Notes on a nanobody against a PilZ domain-containing protein

An arginine in a β-strand is the most distinctive residue of this site: the nanobody approaches its long, positively charged side chain from two different loops. The arginine belongs to the target, a PilZ domain-containing protein from Solirubrobacterales. All structures here are computed, and each mutant is judged from its modelled complex, not from a measurement.

Target: MSVMAQSRAPKADVALSCILRRSVGSPIPAQTLEVGPRGMQVRSQRPLSLDETVGFELPDLGIRVCGRARVLRVDRSTVYALRFEGLPDPMIRRLHALATSRR

Starting nanobody: QVQLVESGGGLVQAGGSLRLSCAASGSTSIFSSMGWYRQAPGKQREVVATSTKGGYPNYADSVKGRFTISRDNDKNTVDLQMNNLKPEDTADYYCRALLEPEPGDFVEYWGQGTQVTVSS

Predicted complex (target, then binder):
């Protein structure tokens, strides 16, 4: 059906450096596996818990994309799906541009 | 409209077993994750077990080795086999299903819950 190909938010299969932060403790190094305008899949160097909200930073996008994200899925032992929480529009647009420039 | 219906809860003696089942209706997509959460009186809701559409399980430490999650993508069901039940497993058990219609754009669905009571 041609209609189902419309208006999907794109994603990028791209390995970007990502830093995750809790209220206490050292920053957690991570690397993206997929990035879209509303969330990402990451490989984290430390375990994350479902429903946990963490700070995140993606420093390598020309602008700093940072904010809060919630862990919604454990995909495998070190891989998690995160939903961004309330990112400002310029950051969303940067992530959208990244996703449309890569497949 | 997606609906999740839990079944299989009840009263059981410690050491016993129960099997919870959750059936989803109203979705044509395979959920990216399905699983079980629980909430005991006066406590926050906590994850018990989840399974990705590929079958990767995730368990709370308190249930590892005692509970087994399984799902059937064709029937849109997720089951939780609970063995060696303990009084601390007493809680309302909720099915949760997760869709990701767009990358990072998660939609969560929750059932109404089924009570499990484990007597000593």
């Amino acid at each position: 059906m041609s209609v189902m190909a419309q208006s999907r938010a794109p994603k990028a299969d791209v390995a970007l450096s990502c830093i995750l932060r809790r209220s206490v403790g050292s920053p957690i190094p991570a690397q993206t596996l997929e990035v879209g305008p509303r969330g990402m899949q990451v490989r984290s160097q430390r375990p994350l818990s479902l429903d946990e909200t963490v700070g995140f930073e993606l420093p390598d996008l020309g602008i700093r994309v940072c904010g809060r994200a919630r862990v919604l899925r454990v995909d495998r032992s070190t891989v998690y799906a995160l939903r961004f929480e309330g990112l400002p529009d310029p950051m969303i647009r940067r992530l959208h541009a990244l996703a449309t420039s890569r497949r | 409209q997606v609906q999740l219906v839990e079944s299989g809860g009840g009263l059981v003696q410690a050491g016993g077993s129960l099997r919870l089942s959750c059936a989803a209706s109203g979705s044509t997509s395979i959920f990216s994750s399905m699983g079980w959460y629980r909430q005991a009186p006066g406590k926050q809701r906590e994850v018990v077990a989840t399974s990705t559409k590929g079958g990767y399980p995730n368990y709370a430490d308190s249930v590892k080795g005692r509970f087994t999650i399984s799902r059937d993508n064709d029937k849109n069901t997720v089951d939780l086999q609970m063995n060696n039940l303990k009084p601390e497993d007493t809680a309302d058990y909720y099915c949760r299903a997760l869709l990701e219609p767009e990358p990072g754009d998660f939609v969560e669905y929750w059932g109404q819950g089924t009570q499990v009571t484990v007597s000593s």

Residues are numbered sequentially along each chain. The arginine is the target's R73. In the starting nanobody, S32 of CDR1 hydrogen-bonds to it, S33 rests against it, and E100 of CDR3 forms a salt bridge with it. In CDR2, Y56 lies on the target's D75 and R76 and hydrogen-bonds to the backbone of S77. The rest of CDR3 runs across the target's A9, K11, R38, L72, A81 and R83, and E108 pairs with R70. This is the first best design so far.

The first mutant carries P103F and G104T, both in CDR3. In the prediction, its complex with the target appears less stable than the best design so far. P103 sat on the target's A9 and K11, while G104 made only slight contact. F103 leaves A9 and spreads over K11, E34, V35, G36 and M40, and T104 hydrogen-bonds to the backbone of G39. Elsewhere, S32 loses its hydrogen bond to R73, which may cost more than the new contacts return. The pair is not carried forward.

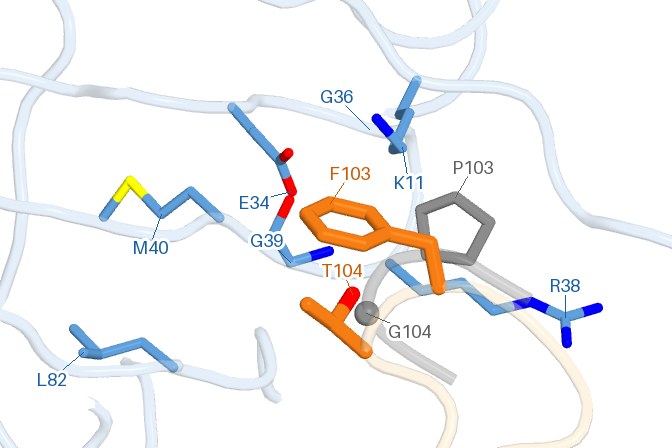
P103F and G104T near the target's K11, E34, G39 and M40, with the old side chains gray, the new ones orange and the target's residues blue. Dashes in these pictures mark polar contacts in a single prediction; the text follows the consensus of the predictions, so the two can differ.

The next mutation is F106W in CDR3. The variant's predicted affinity probably sinks below that of the best design so far. F106 covers the target's L72, A81 and R83; W106 keeps all three and adds G39, M40 and L82. The contact list therefore doesn't explain the drop, though the larger ring may fit with some strain. F106 stays.

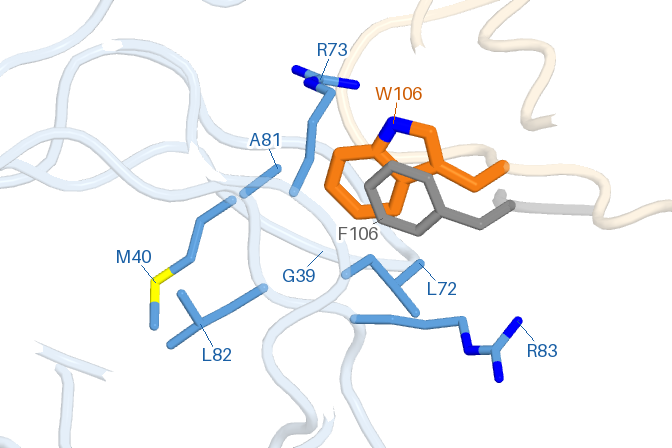
F106W beside the target's L72, A81, L82 and R83.

Two CDR2 mutations follow, T52S and Y56H. With them, the complex is predicted to form far less readily than with the best design so far. Y56 had its ring on D75 and R76 and a hydrogen bond to the backbone of S77; H56 keeps only a trace of the packing and no hydrogen bond. S52 loses the slight contact T52 had. The smaller ring at 56 is the likelier cause, but the two changes come together. Neither is kept.

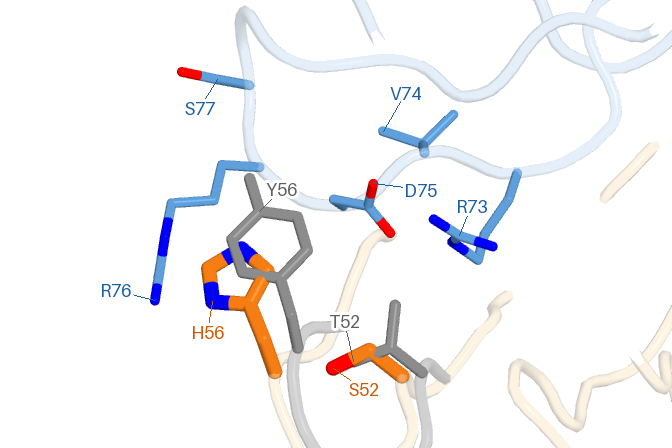
T52S and Y56H near the target's R73, D75, R76 and S77.

G104P changes a CDR3 glycine that lies near the target's R38, G39 and R83. With it installed, the nanobody is expected to prove a far inferior binder. The model finds no reliable placement for this mutant, so its new contacts can't be read. Proline is much more rigid than glycine, and the loop may be unable to take the shape it needs. G104 remains.

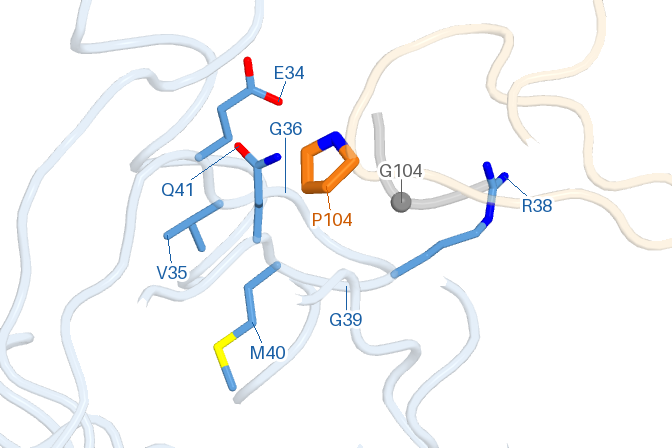
G104P near the target's R38, G39, M40 and Q41.

Next come E100Y and D105Y, also in CDR3. It seems that this pair, placed in the best design so far, is strongly unfavorable to predicted binding. E100 paired with the target's R73, and D105 lay on R38. Tyrosine carries no negative charge to offer either arginine, which probably hurts, although the mutant's pose is too uncertain to show what replaces the old contacts. Both acids stay.

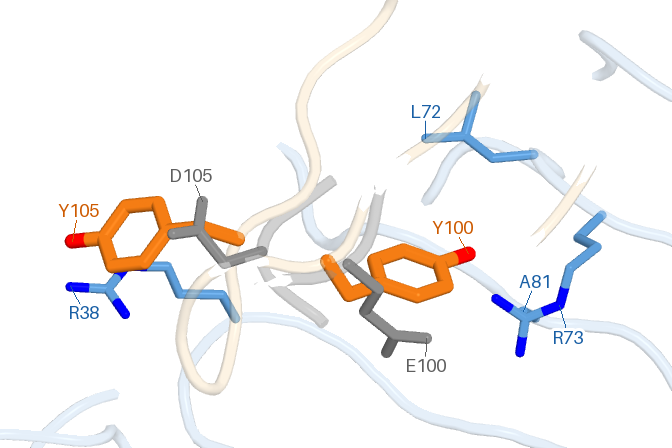
E100Y and D105Y, with the variant laid onto the earlier design's pose, near the target's R38 and R73.

N58V is a single CDR2 mutation. Carrying it, the modelled complex appears more stable than the best design so far. N58 packs on the target's V74, and V58 does the same, so this contact alone doesn't account for the gain. Nearby, T52 now lies on R73 and the backbone of G104 bonds to that of G39, while E102 loses its hydrogen bond to the backbone of A9. These small shifts may add up to a benefit. V58 is carried forward.

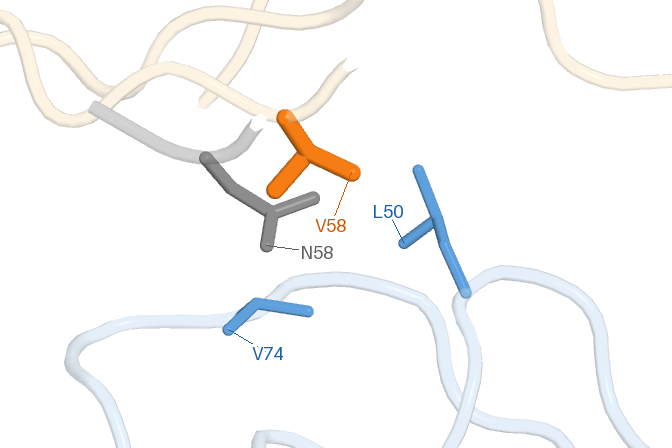
N58V beside the target's L50 and V74.

R96K and E100L enter CDR3 together. The variant's predicted affinity probably sinks far below the best design so far. R96 hydrogen-bonds to the backbone of L72, and E100 forms the salt bridge with R73, though it also sits near the like-charged E34. Leucine can't pair with an arginine, a probable part of the loss. The pose is unreliable, and the share due to R96K is unknown. Neither mutation is kept.

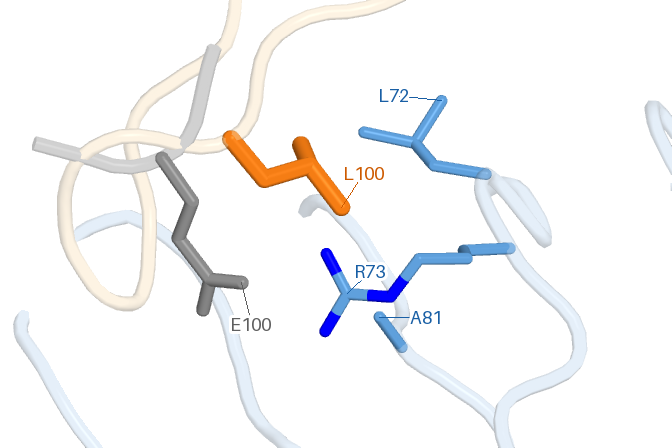
E100L near the target's L72, R73 and A81.

T52Y in CDR2 is tried with P103N in CDR3. The complex is predicted to form far less readily than with the best design so far. T52 rested on the target's R73, and P103 on K11 and E34. No dependable pose emerges, so the contacts can't say which change matters; the bulk of tyrosine may be hard to fit beside R73. T52 and P103 stay.

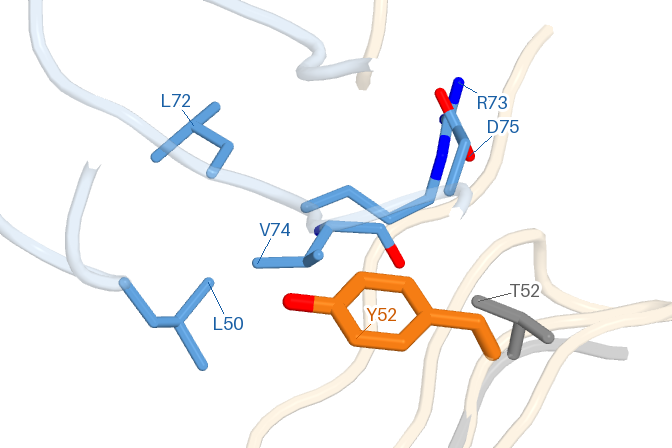
T52Y, with the variant laid onto the earlier design's pose, near the target's R73, V74 and D75.

P103I and F106M are both in CDR3. With the pair installed, the nanobody is expected to prove a superior binder to the best design so far. I103 holds the same K11 and E34 as P103 did. M106 still covers L72, A81, L82 and R83, and its backbone now hydrogen-bonds to R83. Methionine's flexible, nonpolar side chain may settle well here, but the gain belongs to the pair. Both are carried forward.

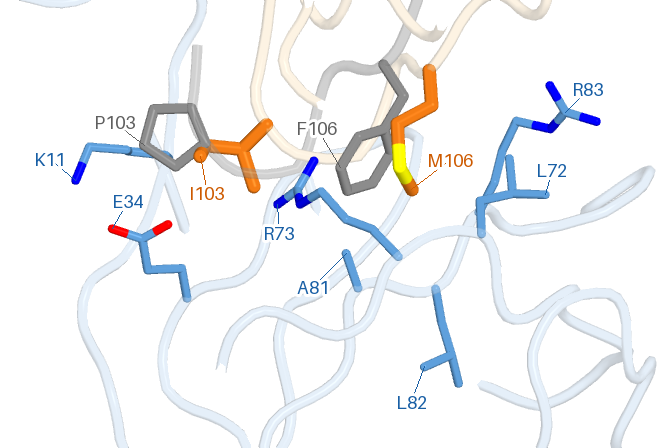
P103I and F106M near the target's K11, E34, L72, A81 and R83.

Y56E puts an acid in the middle of CDR2. It seems that this mutation is strongly unfavorable to predicted binding, compared with the best design so far. Y56 packs on V74, D75 and R76 and bonds to the backbone of S77; E56 holds none of them steadily. The whole pose shifts, and S32 and S33 both lose R73. Glutamate lacks the aromatic ring and brings a negative charge toward D75, a likely reason for the loss. Y56 stays.

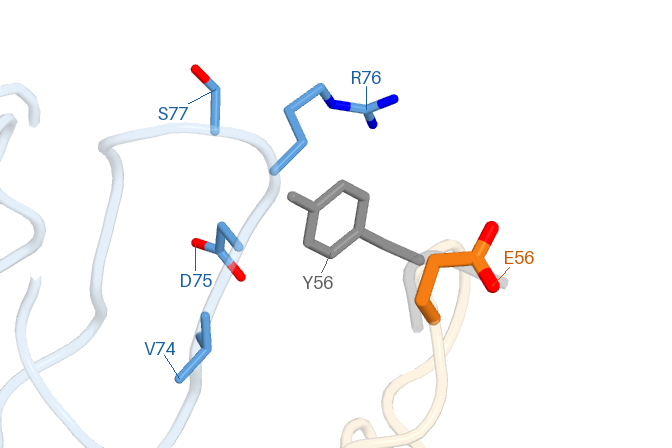
Y56E near the target's V74, D75, R76 and S77.

E100M and I103R change two CDR3 positions. Carrying them, the modelled complex appears far less stable than the best design so far. E100 made the salt bridge with R73, and I103 lay on K11 and E34. Methionine has no charge for R73, which probably contributes, but the pose is unsettled and the effect of R103 can't be separated. Both mutations are dropped.

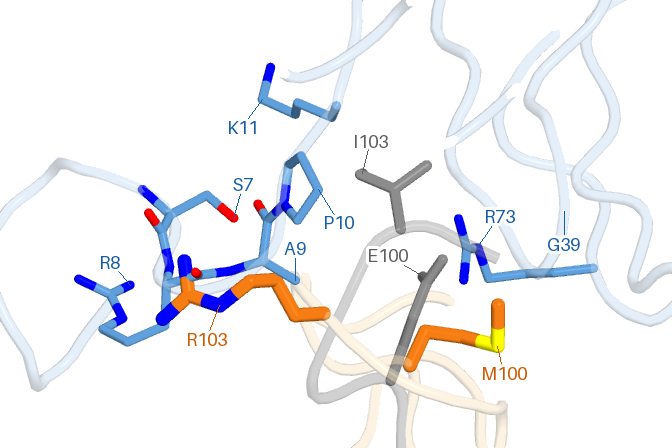
E100M and I103R, with the variant laid onto the earlier design's pose, near the target's A9, K11 and R73.

G104F replaces the CDR3 glycine with an aromatic residue. The variant's predicted affinity probably rises above the best design so far. Where G104 made slight contact, F104 packs on E34, R38, G39, M40, Q41 and A81. Around it, R96 gains a salt bridge with D51, while R45 loses one with D51 and E108 loses one with R83. The new nonpolar surface over M40 and A81 is the likeliest source of the gain. F104 is carried forward.

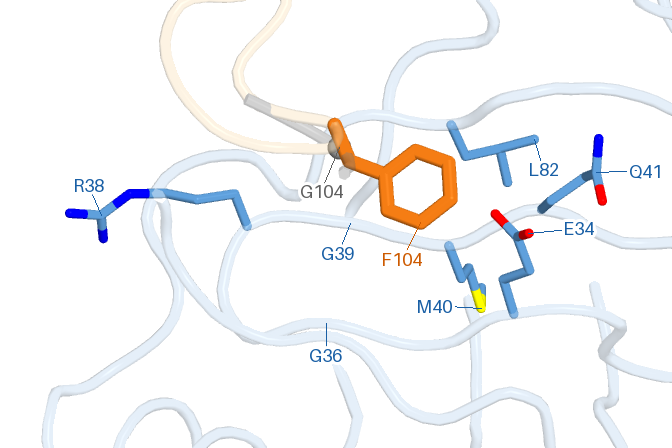
G104F over the target's E34, R38, G39, M40 and Q41.

E102R and F104Y are tested together in CDR3. The complex is predicted to form about as readily as with the best design so far. R102 keeps A9 but gives up R8 and the hydrogen bond to A9's backbone, and it comes near the like-charged R38. Y104 keeps most of F104's packing and adds a hydrogen bond to E34. A loss at 102 and a gain at 104 may cancel. With no clear advantage, the pair is not carried forward.

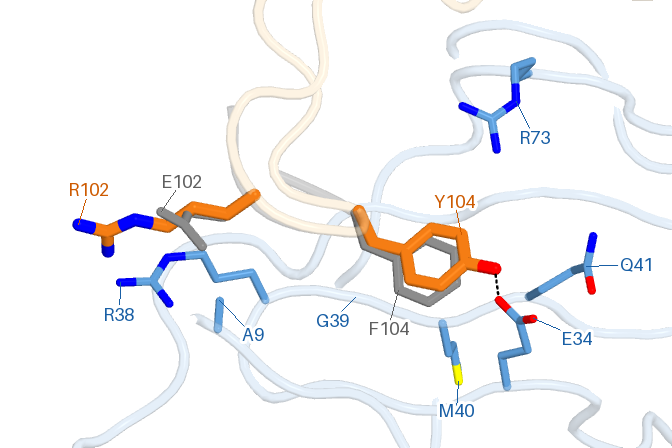
E102R and F104Y near the target's A9, E34, R38 and M40.

V58N in CDR2 and I103P in CDR3 restore two residues of the starting nanobody. With both installed, the nanobody is expected to prove a superior binder to the best design so far. N58 still packs on V74, and P103 still packs on A9 and K11. R45 regains its salt bridge with D51, but Y37 loses a hydrogen bond to D51 and T52 leaves R73. These mixed changes don't clearly explain the gain. Both mutations are carried forward.

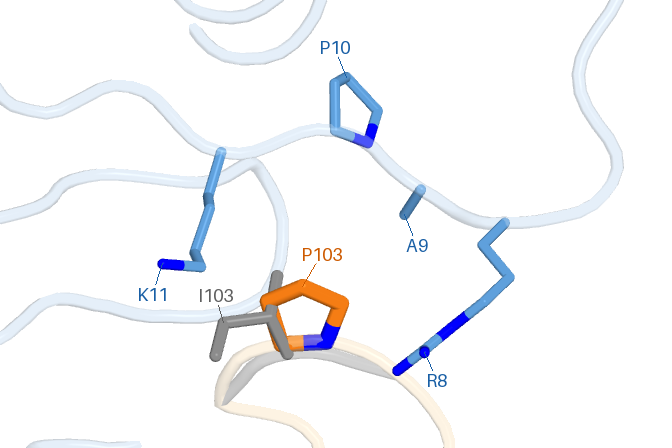
I103P near the target's A9, P10 and K11.

E102Q and D105E are two mild CDR3 changes. It seems that the pair is unfavorable to predicted binding, compared with the best design so far. Q102 keeps its packing on R8 and A9 and bonds to the backbones of S7 and A9. E105 still lies on R38 but loses the salt bridge that D105 made, and M106 loses R73. The lost charge pairing is a plausible cause, since Q102 gives up no listed contact. E102 and D105 stay.

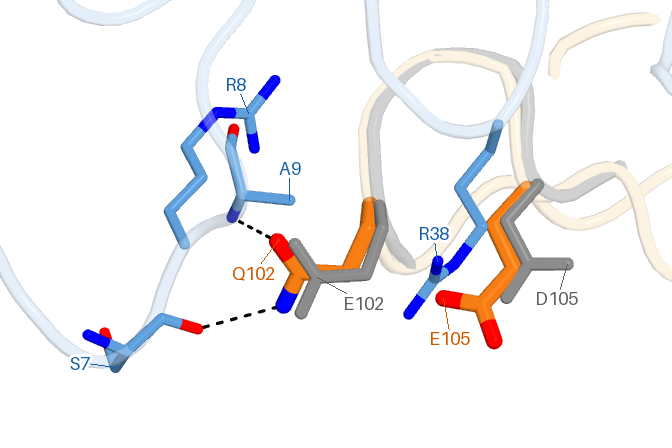
E102Q and D105E near the target's S7, R8, A9 and R38.

P101Y and F104D come next, again in CDR3. Carrying them, the modelled complex appears far less stable than the best design so far. Y101 gains packing on Q6 and S7, but D104 keeps only a slight contact with R38 where F104 covered five residues. The pose shifts: E100 and D105 gain salt bridges with K11, while Y37 and R45 lose D51. A small charged side chain can't replace the phenylalanine's nonpolar surface, which probably matters most. Neither is kept.

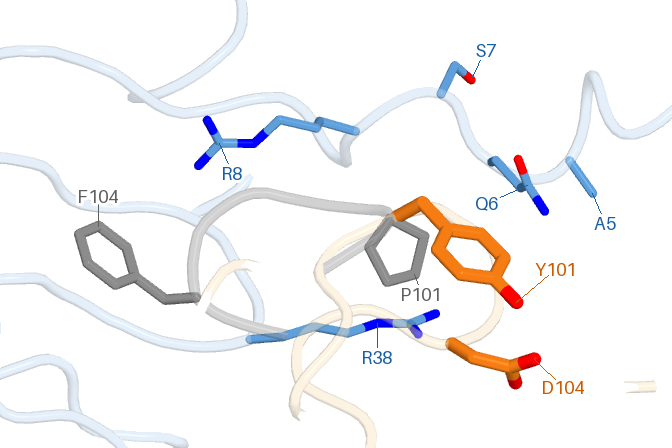
P101Y and F104D, with the old binder laid onto the new pose, near the target's Q6, S7 and R38.

L98F and D105L are the next CDR3 pair. The variant's predicted affinity probably sinks below the best design so far. F98 stays on L72 just as L98 did. L105 still touches R38 but can't form the salt bridge, and although E102 now pairs with R38, S32 loses R73 and R45 loses D51. Fewer charge pairs and polar contacts may explain the drop. Both leucine 98 and D105 are retained.

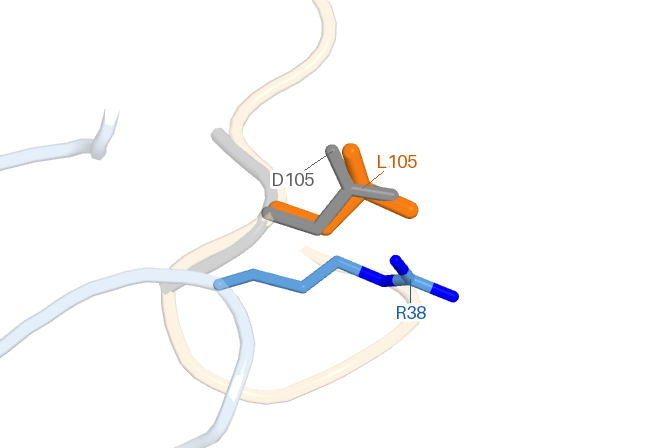
D105L beside the target's R38.

Y56G in CDR2 is combined with M106F in CDR3. The complex is predicted to form far less readily than with the best design so far. G56 has no side chain to reach V74, D75 and R76 or to bond with S77's backbone. F106 keeps L72, R73, A81 and the backbone hydrogen bond to R83, but loses its packing on L82 and R83. The emptied position 56 probably dominates, though the pair doesn't prove it. Both mutations are dropped.

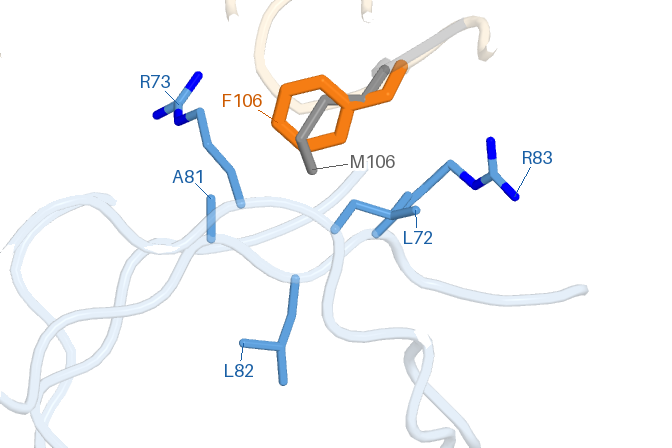
M106F near the target's L72, R73, A81, L82 and R83.

The overall best is therefore the design that took V58N and I103P. It differs from the starting nanobody only by G104F and F106M, and it is predicted to be far better.

Final nanobody: QVQLVESGGGLVQAGGSLRLSCAASGSTSIFSSMGWYRQAPGKQREVVATSTKGGYPNYADSVKGRFTISRDNDKNTVDLQMNNLKPEDTADYYCRALLEPEPFDMVEYWGQGTQVTVSS

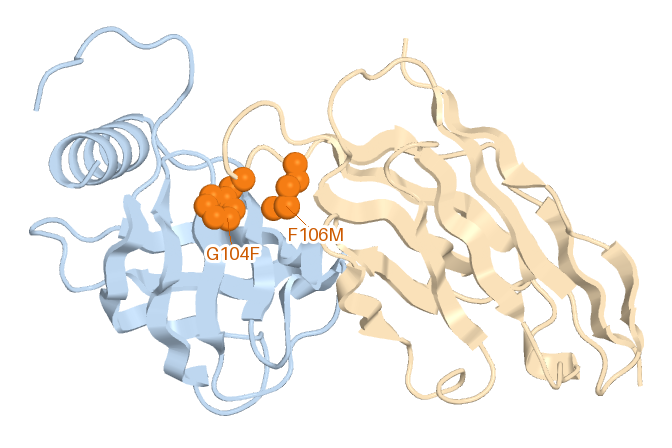
The whole final complex, target pale blue and nanobody pale orange, with the side chains that differ from the start as orange spheres.

What does this target want from a binder? The predictions favor acids facing its arginines. E100 opposite R73 is the clearest case: tyrosine, leucine and methionine there all come out far worse, though each arrived with a second mutation. D105 opposite R38 looks similar, and even glutamate does worse in its pair. E102 is less strict, since arginine there, alongside F104Y, costs nothing overall.

Position 56 needs tyrosine, whose ring covers V74, D75 and R76 while its side chain bonds to S77's backbone. Glutamate alone loses heavily, and histidine and glycine do so in pairs. Position 104 favors a large aromatic residue over G39, M40 and A81: phenylalanine gains on its own, and tyrosine holds level in its pair. Proline there is best avoided, and probably aspartate too.

Position 106 appears to favor a flexible, nonpolar side chain on L72, A81 and L82. Methionine entered with a partner, so its own share is uncertain, but tryptophan in place of the original phenylalanine is disfavored. At 58, both asparagine and valine pack on V74, and at 103, proline and isoleucine each appear in improved designs, so neither position yields a firm rule. Whether any of these nanobodies truly binds remains to be tested.